# Side-chain swaps in a minibinder against arginase

The target is arginase from Pterygota.

Target sequence: MNLISVKNVAYIGLRSVDDYERYIIDKYRITAFAMEDIEKHGIIEITERALEAINPKNNRSLHVSYDIDSLDTLEAPSTGTSVRGGLTLREGVSLLEIVHKTNTLAAFDLVEVNPKIGGEEDVMKTLEAAKFLIMAAFGYKRKGSPPPVI

Starting binder sequence: SFSVRRRRLPDGRTEIVLEFDVSPNLRVRARLRYDEDEDEGPTIRMVLRNEPDGRLVEFEVVN

The predicted pose of the binder on its target:
């Protein structure tokens, strides 16, 4: 975690918060959404709330660090801490599409990809998931785009 | 198109290169580097940067 103002960070998809981390989140009112919040409100609303909290005027540069172990084991098995019941690939893609729409994404990290974990099929599934997440972050439109010139 | 290529680096590490199109004007090349021979697997972090002119975006693992 960077040593920056806590008003400028949001966490989405927390699932193993320890007592000290919870104390810090509560004490400093850090914007943080656990998996339970996503179950209740959906990934789209949670992502919009996170962005409203840290970038309400859409005038700051965003840095996103996406941890691929947030995805369900069946989506991304080649990671060190895979969890059944994680996010679907569609949820991760939706989150990153919303981030892209702000036009403020300046840096994107995709972390925890580990090609040494699992068999060849697992690695390919994980790399394909990584591709779709990167595509979403950089503006791929699942609905398609208008032709550039006709 | 999505291509995945694997090669051995001179320092003995393995490199996987992902290549794919995001849009007609943006192609991504991502490089993941790790040591096949060590028991301990690396945490691999991919860092991407947009190029202002819409050319190929390249990045390396930073872990």
């Amino acid at each position: 975690m960077n040593l920056i103002s806590v008003k400028n960070v949001a966490y989405i998809g927390l699932r193993s918060v320890d007592d000290y981390e919870r104390y810090i989140i509560d004490k400093y009112r850090i914007t943080a959404f656990a998996m339970e919040d996503i179950e209740k409100h959906g990934i789209i609303e949670i992502t919009e709330r996170a962005l409203e909290a840290i970038n309400p005027k859409n005038n700051r540069s965003l840095h996103v660090s996406y941890d691929i172990d947030s995805l369900d084991t069946l989506e991304a098995p080649s990671t060190g801490t895979s969890v059944r019941g994680g996010l679907t690939l569609r949820e991760g893609v939706s989150l990153l599409e919303i981030v892209h729409k702000t036009n403020t994404l300046a840096a994107f990290d995709l972390v925890e990809v580990n090609p040494k974990i699992g068999g060849e099929e697992d690695v390919m599934k994980t790399l394909e998931a990584a591709k779709f997440l990167i595509m979403a972050a950089f503006g791929y439109k699942r609905k398609g785009s208008p032709p550039p010139v006709i | 198109s999505f291509s995945v290529r694997r090669r051995r680096l001179p320092d003995g590490r393995t490199e996987i290169v992902l290549e794919f199109d995001v849009s007609p004007n943006l192609r991504v090349r991502a490089r993941l580097r790790y040591d096949e021979d060590e028991d301990e697997g690396p945490t691999i972090r991919m860092v991407l940067r947009n190029e202002p002119d819409g050319r190929l975006v390249e990045f390396e693992v930073v872990n």

Every statement about binding, like every structure described here, comes from computation rather than measurement.

## Round 1: Arg45→Leu

Arg45→Leu leaves predicted binding about the same, so the starting design remains the baseline. On the binder's fourth strand, arginine forms a salt bridge with target Asp109 and touches target Val111. Leucine only rests against Asp109, and binder Asn50 loses target Phe138. The salt bridge appears dispensable.

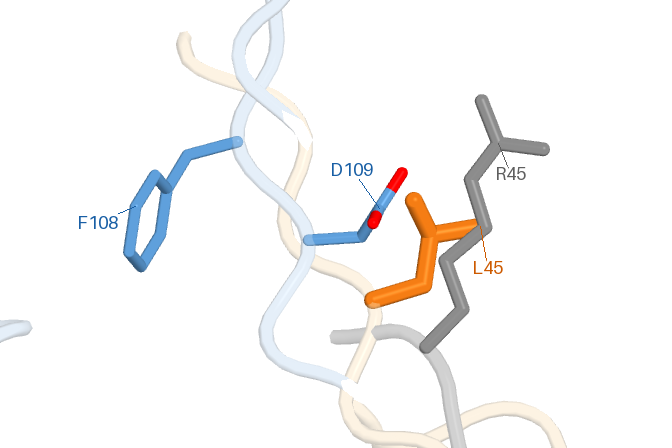
Arg45→Leu beside target Phe108 and Asp109, with the old side chain gray, the new one orange and target residues blue. In every panel, a dashed line is a polar contact in that particular model; a bond that most other predictions lack is treated as absent in the text.

## Round 2: Phe20→Trp

Phe20→Trp is predicted to weaken binding and is dropped. From the second strand, phenylalanine lies against the target helix at Lys131, Ile134 and Met135. The tryptophan variant has no reliable placement, which suggests that the larger ring fits this patch poorly.

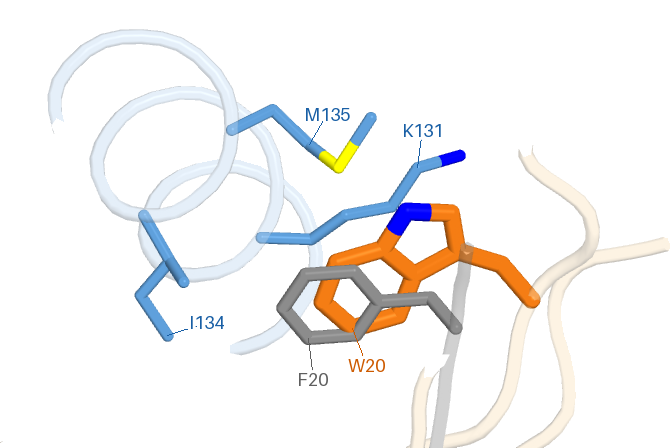
Phe20→Trp with target Lys131, Ile134 and Met135.

## Round 3: Phe2→Tyr + Asp39→Glu

Phe2→Tyr + Asp39→Glu ranks level with the baseline and is not kept. Tyrosine covers target Glu128 and Lys131 as phenylalanine does, and either acid at binder position 39 only grazes target Lys116. Both loop swaps conserve the local chemistry, although some contacts elsewhere rearrange.

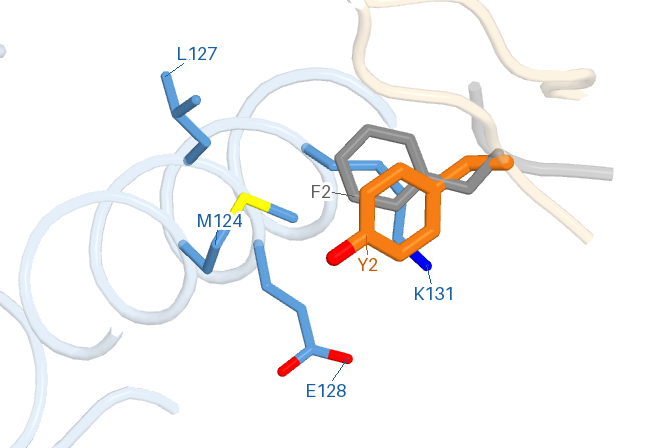
Phe2→Tyr near target Glu128 and Lys131.

## Round 4: Leu32→Tyr + Leu48→Tyr

Leu32→Tyr + Leu48→Tyr comes out far behind in the prediction and is discarded. In the baseline, binder Leu32 touches target Val113, while binder Leu48 meets target Phe108, Ile134 and Phe138. The variant cannot be placed with confidence. Bulky, hydroxyl-bearing rings may crowd these nonpolar sites, but neither swap can be blamed alone.

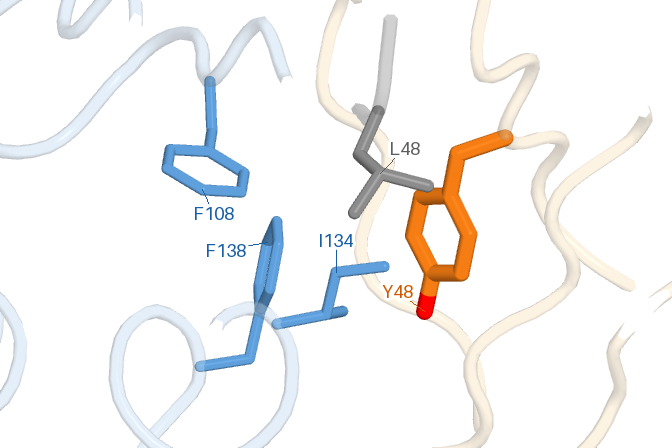
Leu48→Tyr laid onto the earlier pose, with target Phe108, Ile134 and Phe138.

## Round 5: Leu18→Phe

With Leu18→Phe, predicted binding hardly changes, and the baseline stands. Leucine on the second strand contacts target Leu127, and phenylalanine also reaches Ile134 along the same target helix. The binder shifts, gaining some contacts and losing others, including that between its Leu32 and target Val113. These changes may cancel.

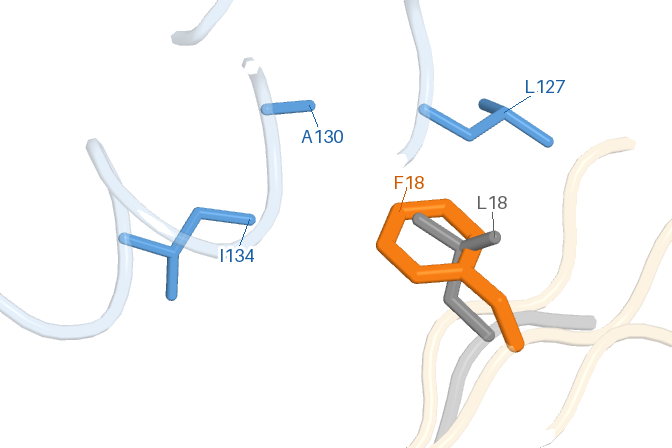
Leu18→Phe with target Leu127, Ala130 and Ile134.

## Round 6: Tyr34→Glu

Tyr34→Glu is predicted to destabilize the complex severely and is rejected. The third-strand tyrosine lies against the target loop at Pro115 and Lys116. Glutamate could in principle pair with that lysine, yet no dependable pose emerges. The loop probably needs the broad surface of a ring more than an opposite charge.

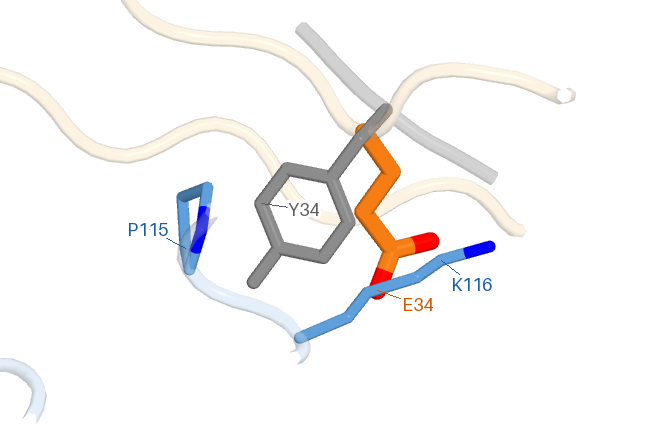
Tyr34→Glu beside target Pro115 and Lys116.

## Round 7: Leu48→Pro

Leu48→Pro ranks about the same and is not adopted. Leucine hydrogen-bonds to the backbone of target Phe108 and nestles among target Phe108, Ile134 and Phe138. Proline, which has no backbone NH, keeps no lasting contact. The contacts do not explain why this loss costs so little.

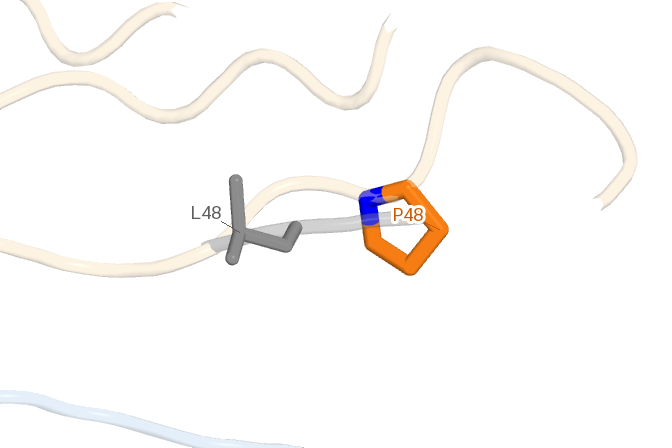
Leu48→Pro, with no target residue near enough to be drawn.

## Round 8: Thr43→Val

Thr43→Val makes no clear difference to the prediction, so the baseline holds. Threonine on the fourth strand touches target Glu112, whereas valine has no persistent partner. Both branched side chains suit a strand, and the lost contact seems to matter little.

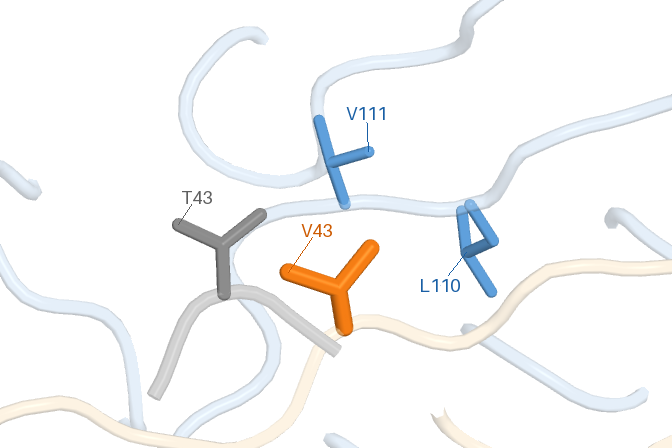
Thr43→Val near target Leu110 and Val111.

## Round 9: Pro42→Tyr

Pro42→Tyr comes out even in the prediction and is set aside. Proline only brushes target Asn114 and Lys116. Tyrosine forms backbone hydrogen bonds with target Glu112 and Val113 and lies along target Val113, Asn114 and Pro115. As the pose moves, binder Ile44 takes over the backbone bond to target Leu110 from binder Met46. The added contacts bring no evident benefit.

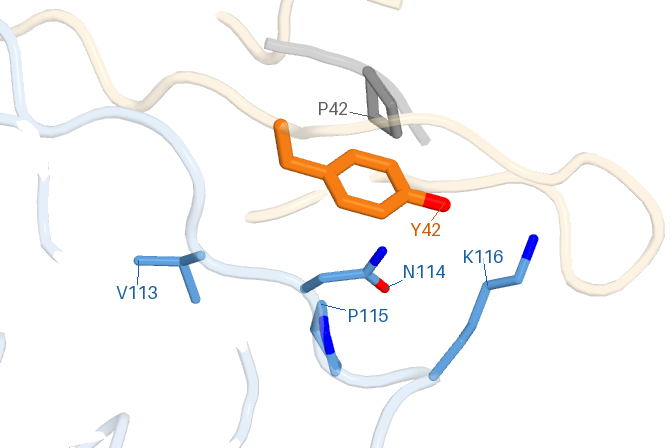
Pro42→Tyr with target Val113, Asn114, Pro115 and Lys116.

## Round 10: Leu18→Arg + Phe20→Tyr

Leu18→Arg + Phe20→Tyr ranks far worse and is dropped. The original pair faces the target helix, leucine at Leu127 and phenylalanine at Lys131, Ile134 and Met135. The variant's placement is uncertain. Burying a charge or a hydroxyl on this largely nonpolar face is plausibly costly, though the two effects are not separated.

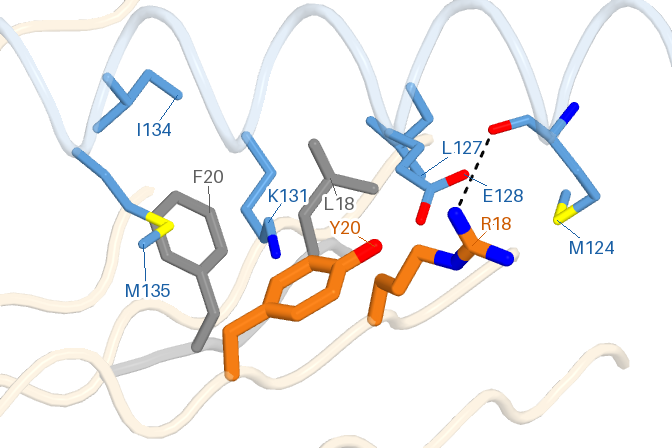
Leu18→Arg + Phe20→Tyr with target Leu127, Lys131, Ile134 and Met135.

## Round 11: Ile44→Tyr + Leu48→Val

Predicted binding holds steady with Ile44→Tyr + Leu48→Val, and the baseline is unchanged. Binder position 44 trades its backbone bond to target Glu112 and its contact with target Pro115 for a contact with target Val113. The shorter valine loses leucine's hold around target Phe108. As in round 7, that hold seems expendable in this design.

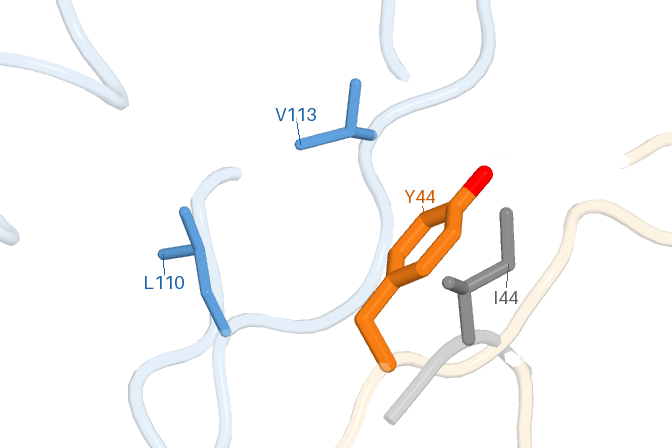
Ile44→Tyr beside target Leu110 and Val113.

## Round 12: Ala30→Val + Pro42→Val

Ala30→Val + Pro42→Val is predicted to strengthen binding and becomes the baseline. On the third strand, binder Val30 just reaches target Ile134, where alanine has no regular contact. Binder Val42 replaces proline's glancing contacts with backbone bonds to target Glu112 and Val113, and it rests on the latter.

The binder shifts, so its Ile44 now pairs with target Leu110 and its Leu48 with target Ala106. Binder Asp39 and Glu40 gain backbone hydrogen bonds to target Asn114 and Lys116, respectively, while binder Val28 and Leu32 lose packing. Removing proline may extend the strand pairing, but tyrosine makes similar bonds in round 9 without a gain. The benefit could come from either valine or both.

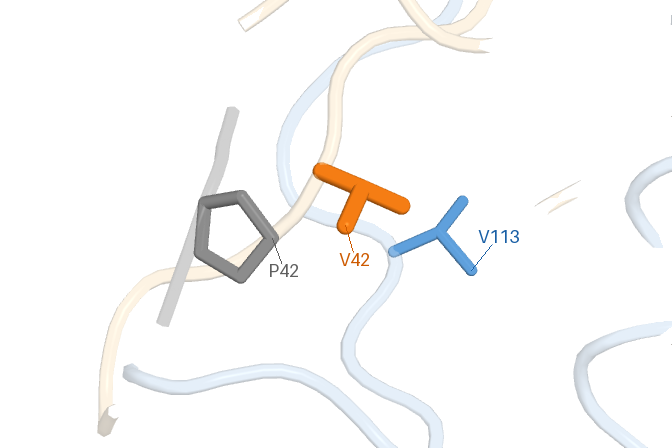
Pro42→Val next to target Val113.

## Round 13: Phe2→His + Asp35→Glu

Phe2→His + Asp35→Glu falls behind the new baseline in the prediction and is not kept. Histidine adds a hydrogen bond to target Lys131 but gives up phenylalanine's contact with target Glu128. Glutamate gains a backbone bond to target Lys116, which aspartate only skims. Binder Val42 and Thr43 also lose packing, and the losses together may outweigh the new polar bonds.

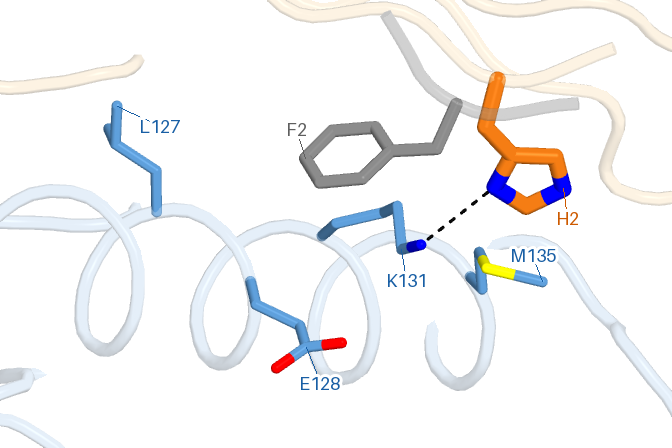
Phe2→His with target Leu127, Glu128, Lys131 and Met135.

## Round 14: Tyr34→Phe + Ile44→Lys

Tyr34→Phe + Ile44→Lys is predicted to destabilize the complex, so the baseline stays. Phenylalanine preserves the ring contacts with target Pro115 and Lys116. Lysine loses isoleucine's backbone bond and packing with target Leu110 and scarcely reaches target Val111 and Glu112. Disturbed strand pairing is the likelier cause, although the lysine is not tested alone.

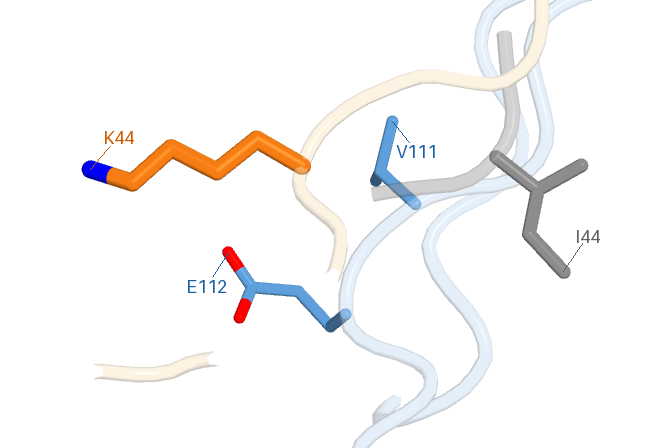
Ile44→Lys near target Val111 and Glu112.

## Round 15: Phe20→Tyr + Leu48→Ala

Phe20→Tyr + Leu48→Ala is predicted to weaken binding sharply and is rejected. In this baseline, binder Leu48 spans target Leu105 through Phe108 and touches target Phe138, an area too large for alanine to cover. No trustworthy pose results. Tyrosine at binder position 20 also features in round 10, which casts suspicion on its hydroxyl without isolating it.

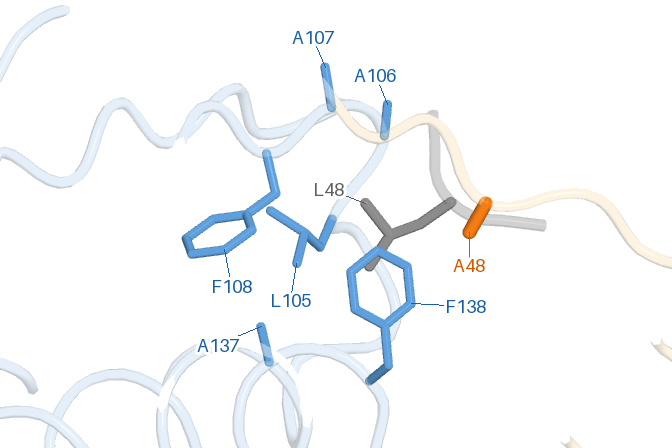
Leu48→Ala with target Leu105 through Phe108, Ala137 and Phe138.

## Round 16: Val47→Phe

Val47→Phe comes out ahead in the prediction and is carried forward. Valine on the fourth strand makes only marginal contact with target Ala106, whereas phenylalanine settles against target Ala107. The small alanine plausibly leaves room for a ring to bury more nonpolar surface beside the paired strands.

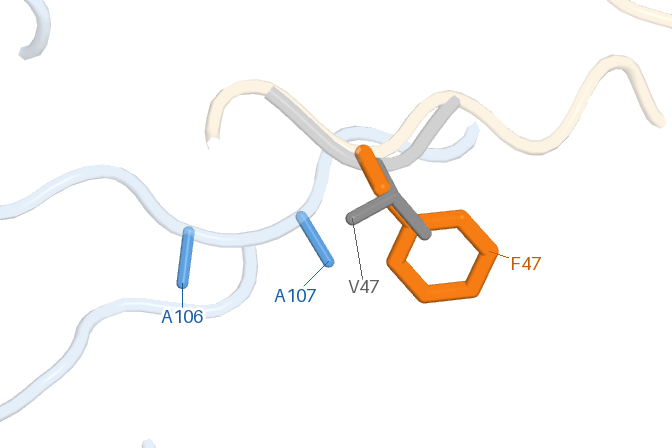
Val47→Phe beside target Ala106 and Ala107.

## Round 17: Glu38→Gly + Val61→Ser

Glu38→Gly + Val61→Ser ranks better, and both loop swaps join the baseline. Glycine keeps glutamate's backbone hydrogen bond to target Lys116, binder position 61 has no stable target contact either way, and binder Thr43 loses target Asp109. These contacts do not account for the gain. Glycine might ease the loop's geometry, or serine might better suit a position away from the interface.

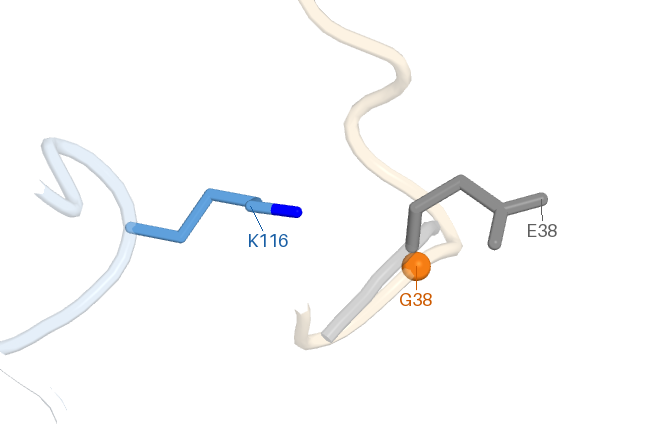
Glu38→Gly next to target Lys116.

## Round 18: Phe2→Trp + Leu32→Trp

Phe2→Trp + Leu32→Trp leaves the predicted stability essentially unchanged and is not retained. Binder Trp2 adds target Met124 to phenylalanine's contacts. Binder Trp32 presses on target Val113, Leu127 and Ala130, where leucine makes little contact. Meanwhile, binder Glu40 and Val42 lose backbone bonds to target Lys116 and Glu112, respectively, perhaps offsetting the extra packing.

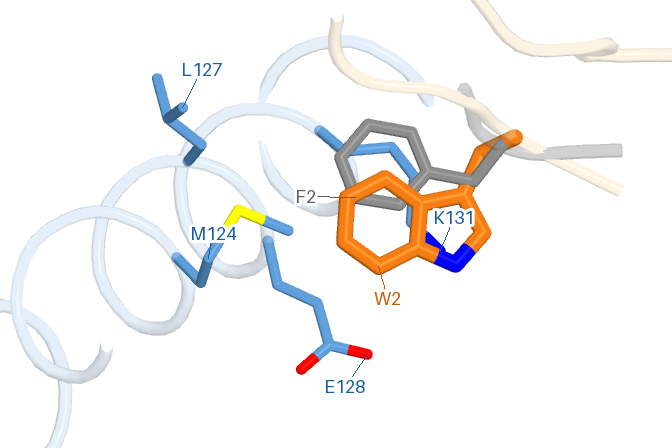
Phe2→Trp with target Met124, Leu127, Glu128 and Lys131.

## Round 19: Val42→Leu + Leu48→Ile

Val42→Leu + Leu48→Ile ranks alongside the baseline, which stays in place. Both positions keep their backbone bonds. Binder Leu42 adds a contact with target Pro115, while binder Ile48 loses target Ala107 but retains target Leu105, Ala106 and Phe138. Similar aliphatic side chains seem to serve about equally well.

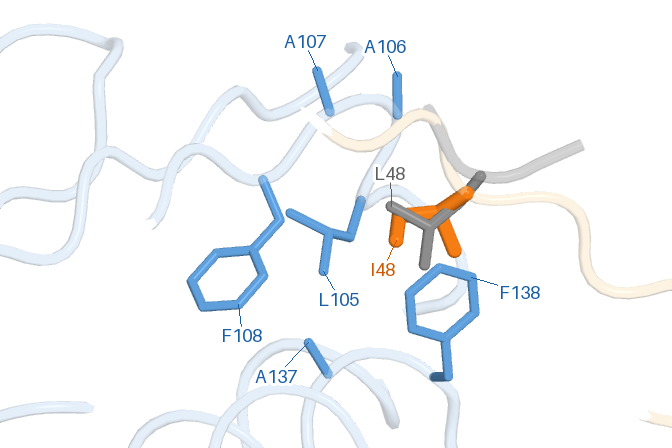
Leu48→Ile with target Leu105 through Phe108, Ala137 and Phe138.

## The best design and what the predictions favor

The best design carries Ala30→Val + Glu38→Gly + Pro42→Val + Val47→Phe + Val61→Ser. It ranks far better than the start, and its interface is predicted with confidence.

Final binder sequence: SFSVRRRRLPDGRTEIVLEFDVSPNLRVRVRLRYDEDGDEGVTIRMFLRNEPDGRLVEFESVN

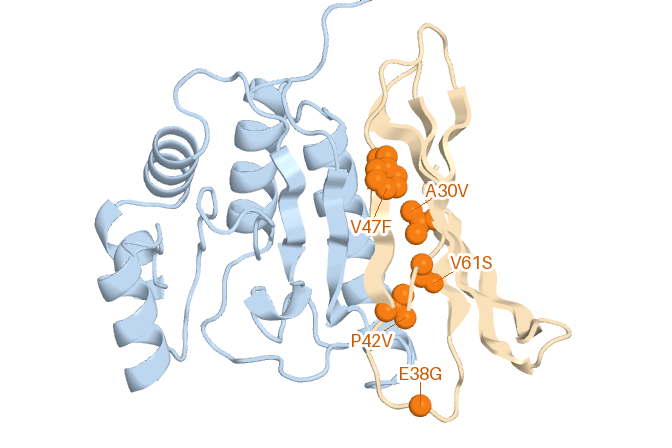
The whole final complex, with the target pale blue, the binder pale orange and the side chains that differ from the start as orange spheres.

The predictions favor a binder strand that pairs with the target backbone from Ala106 to Val113, through binder Val42, Ile44, Met46 and Leu48. Nonpolar side chains suit these positions, and an aromatic ring at binder position 47, against target Ala107, is the one gain traced to a single swap. The valines at binder positions 30 and 42 are favored as a pair, as are binder Gly38 and Ser61.

Along the target helix from Met124 to Phe138, the modelled interface rests on a hydrophobic face that includes binder Phe2, Leu18, Phe20 and Val22, with phenylalanine the best tested choice at position 20. At the target loop from Asn114 to Lys116, the predictions favor a ring at binder position 34 and backbone hydrogen bonds from the adjoining binder loop.

They disfavor tryptophan at binder position 20 and glutamate at 34. With less certainty, because the swaps come in pairs, they also argue against positive charges at 18 and 44, histidine at 2, tyrosine at 20, 32 or 48, and alanine at 48. Extra bulk or extra contacts alone often leave predicted binding unchanged.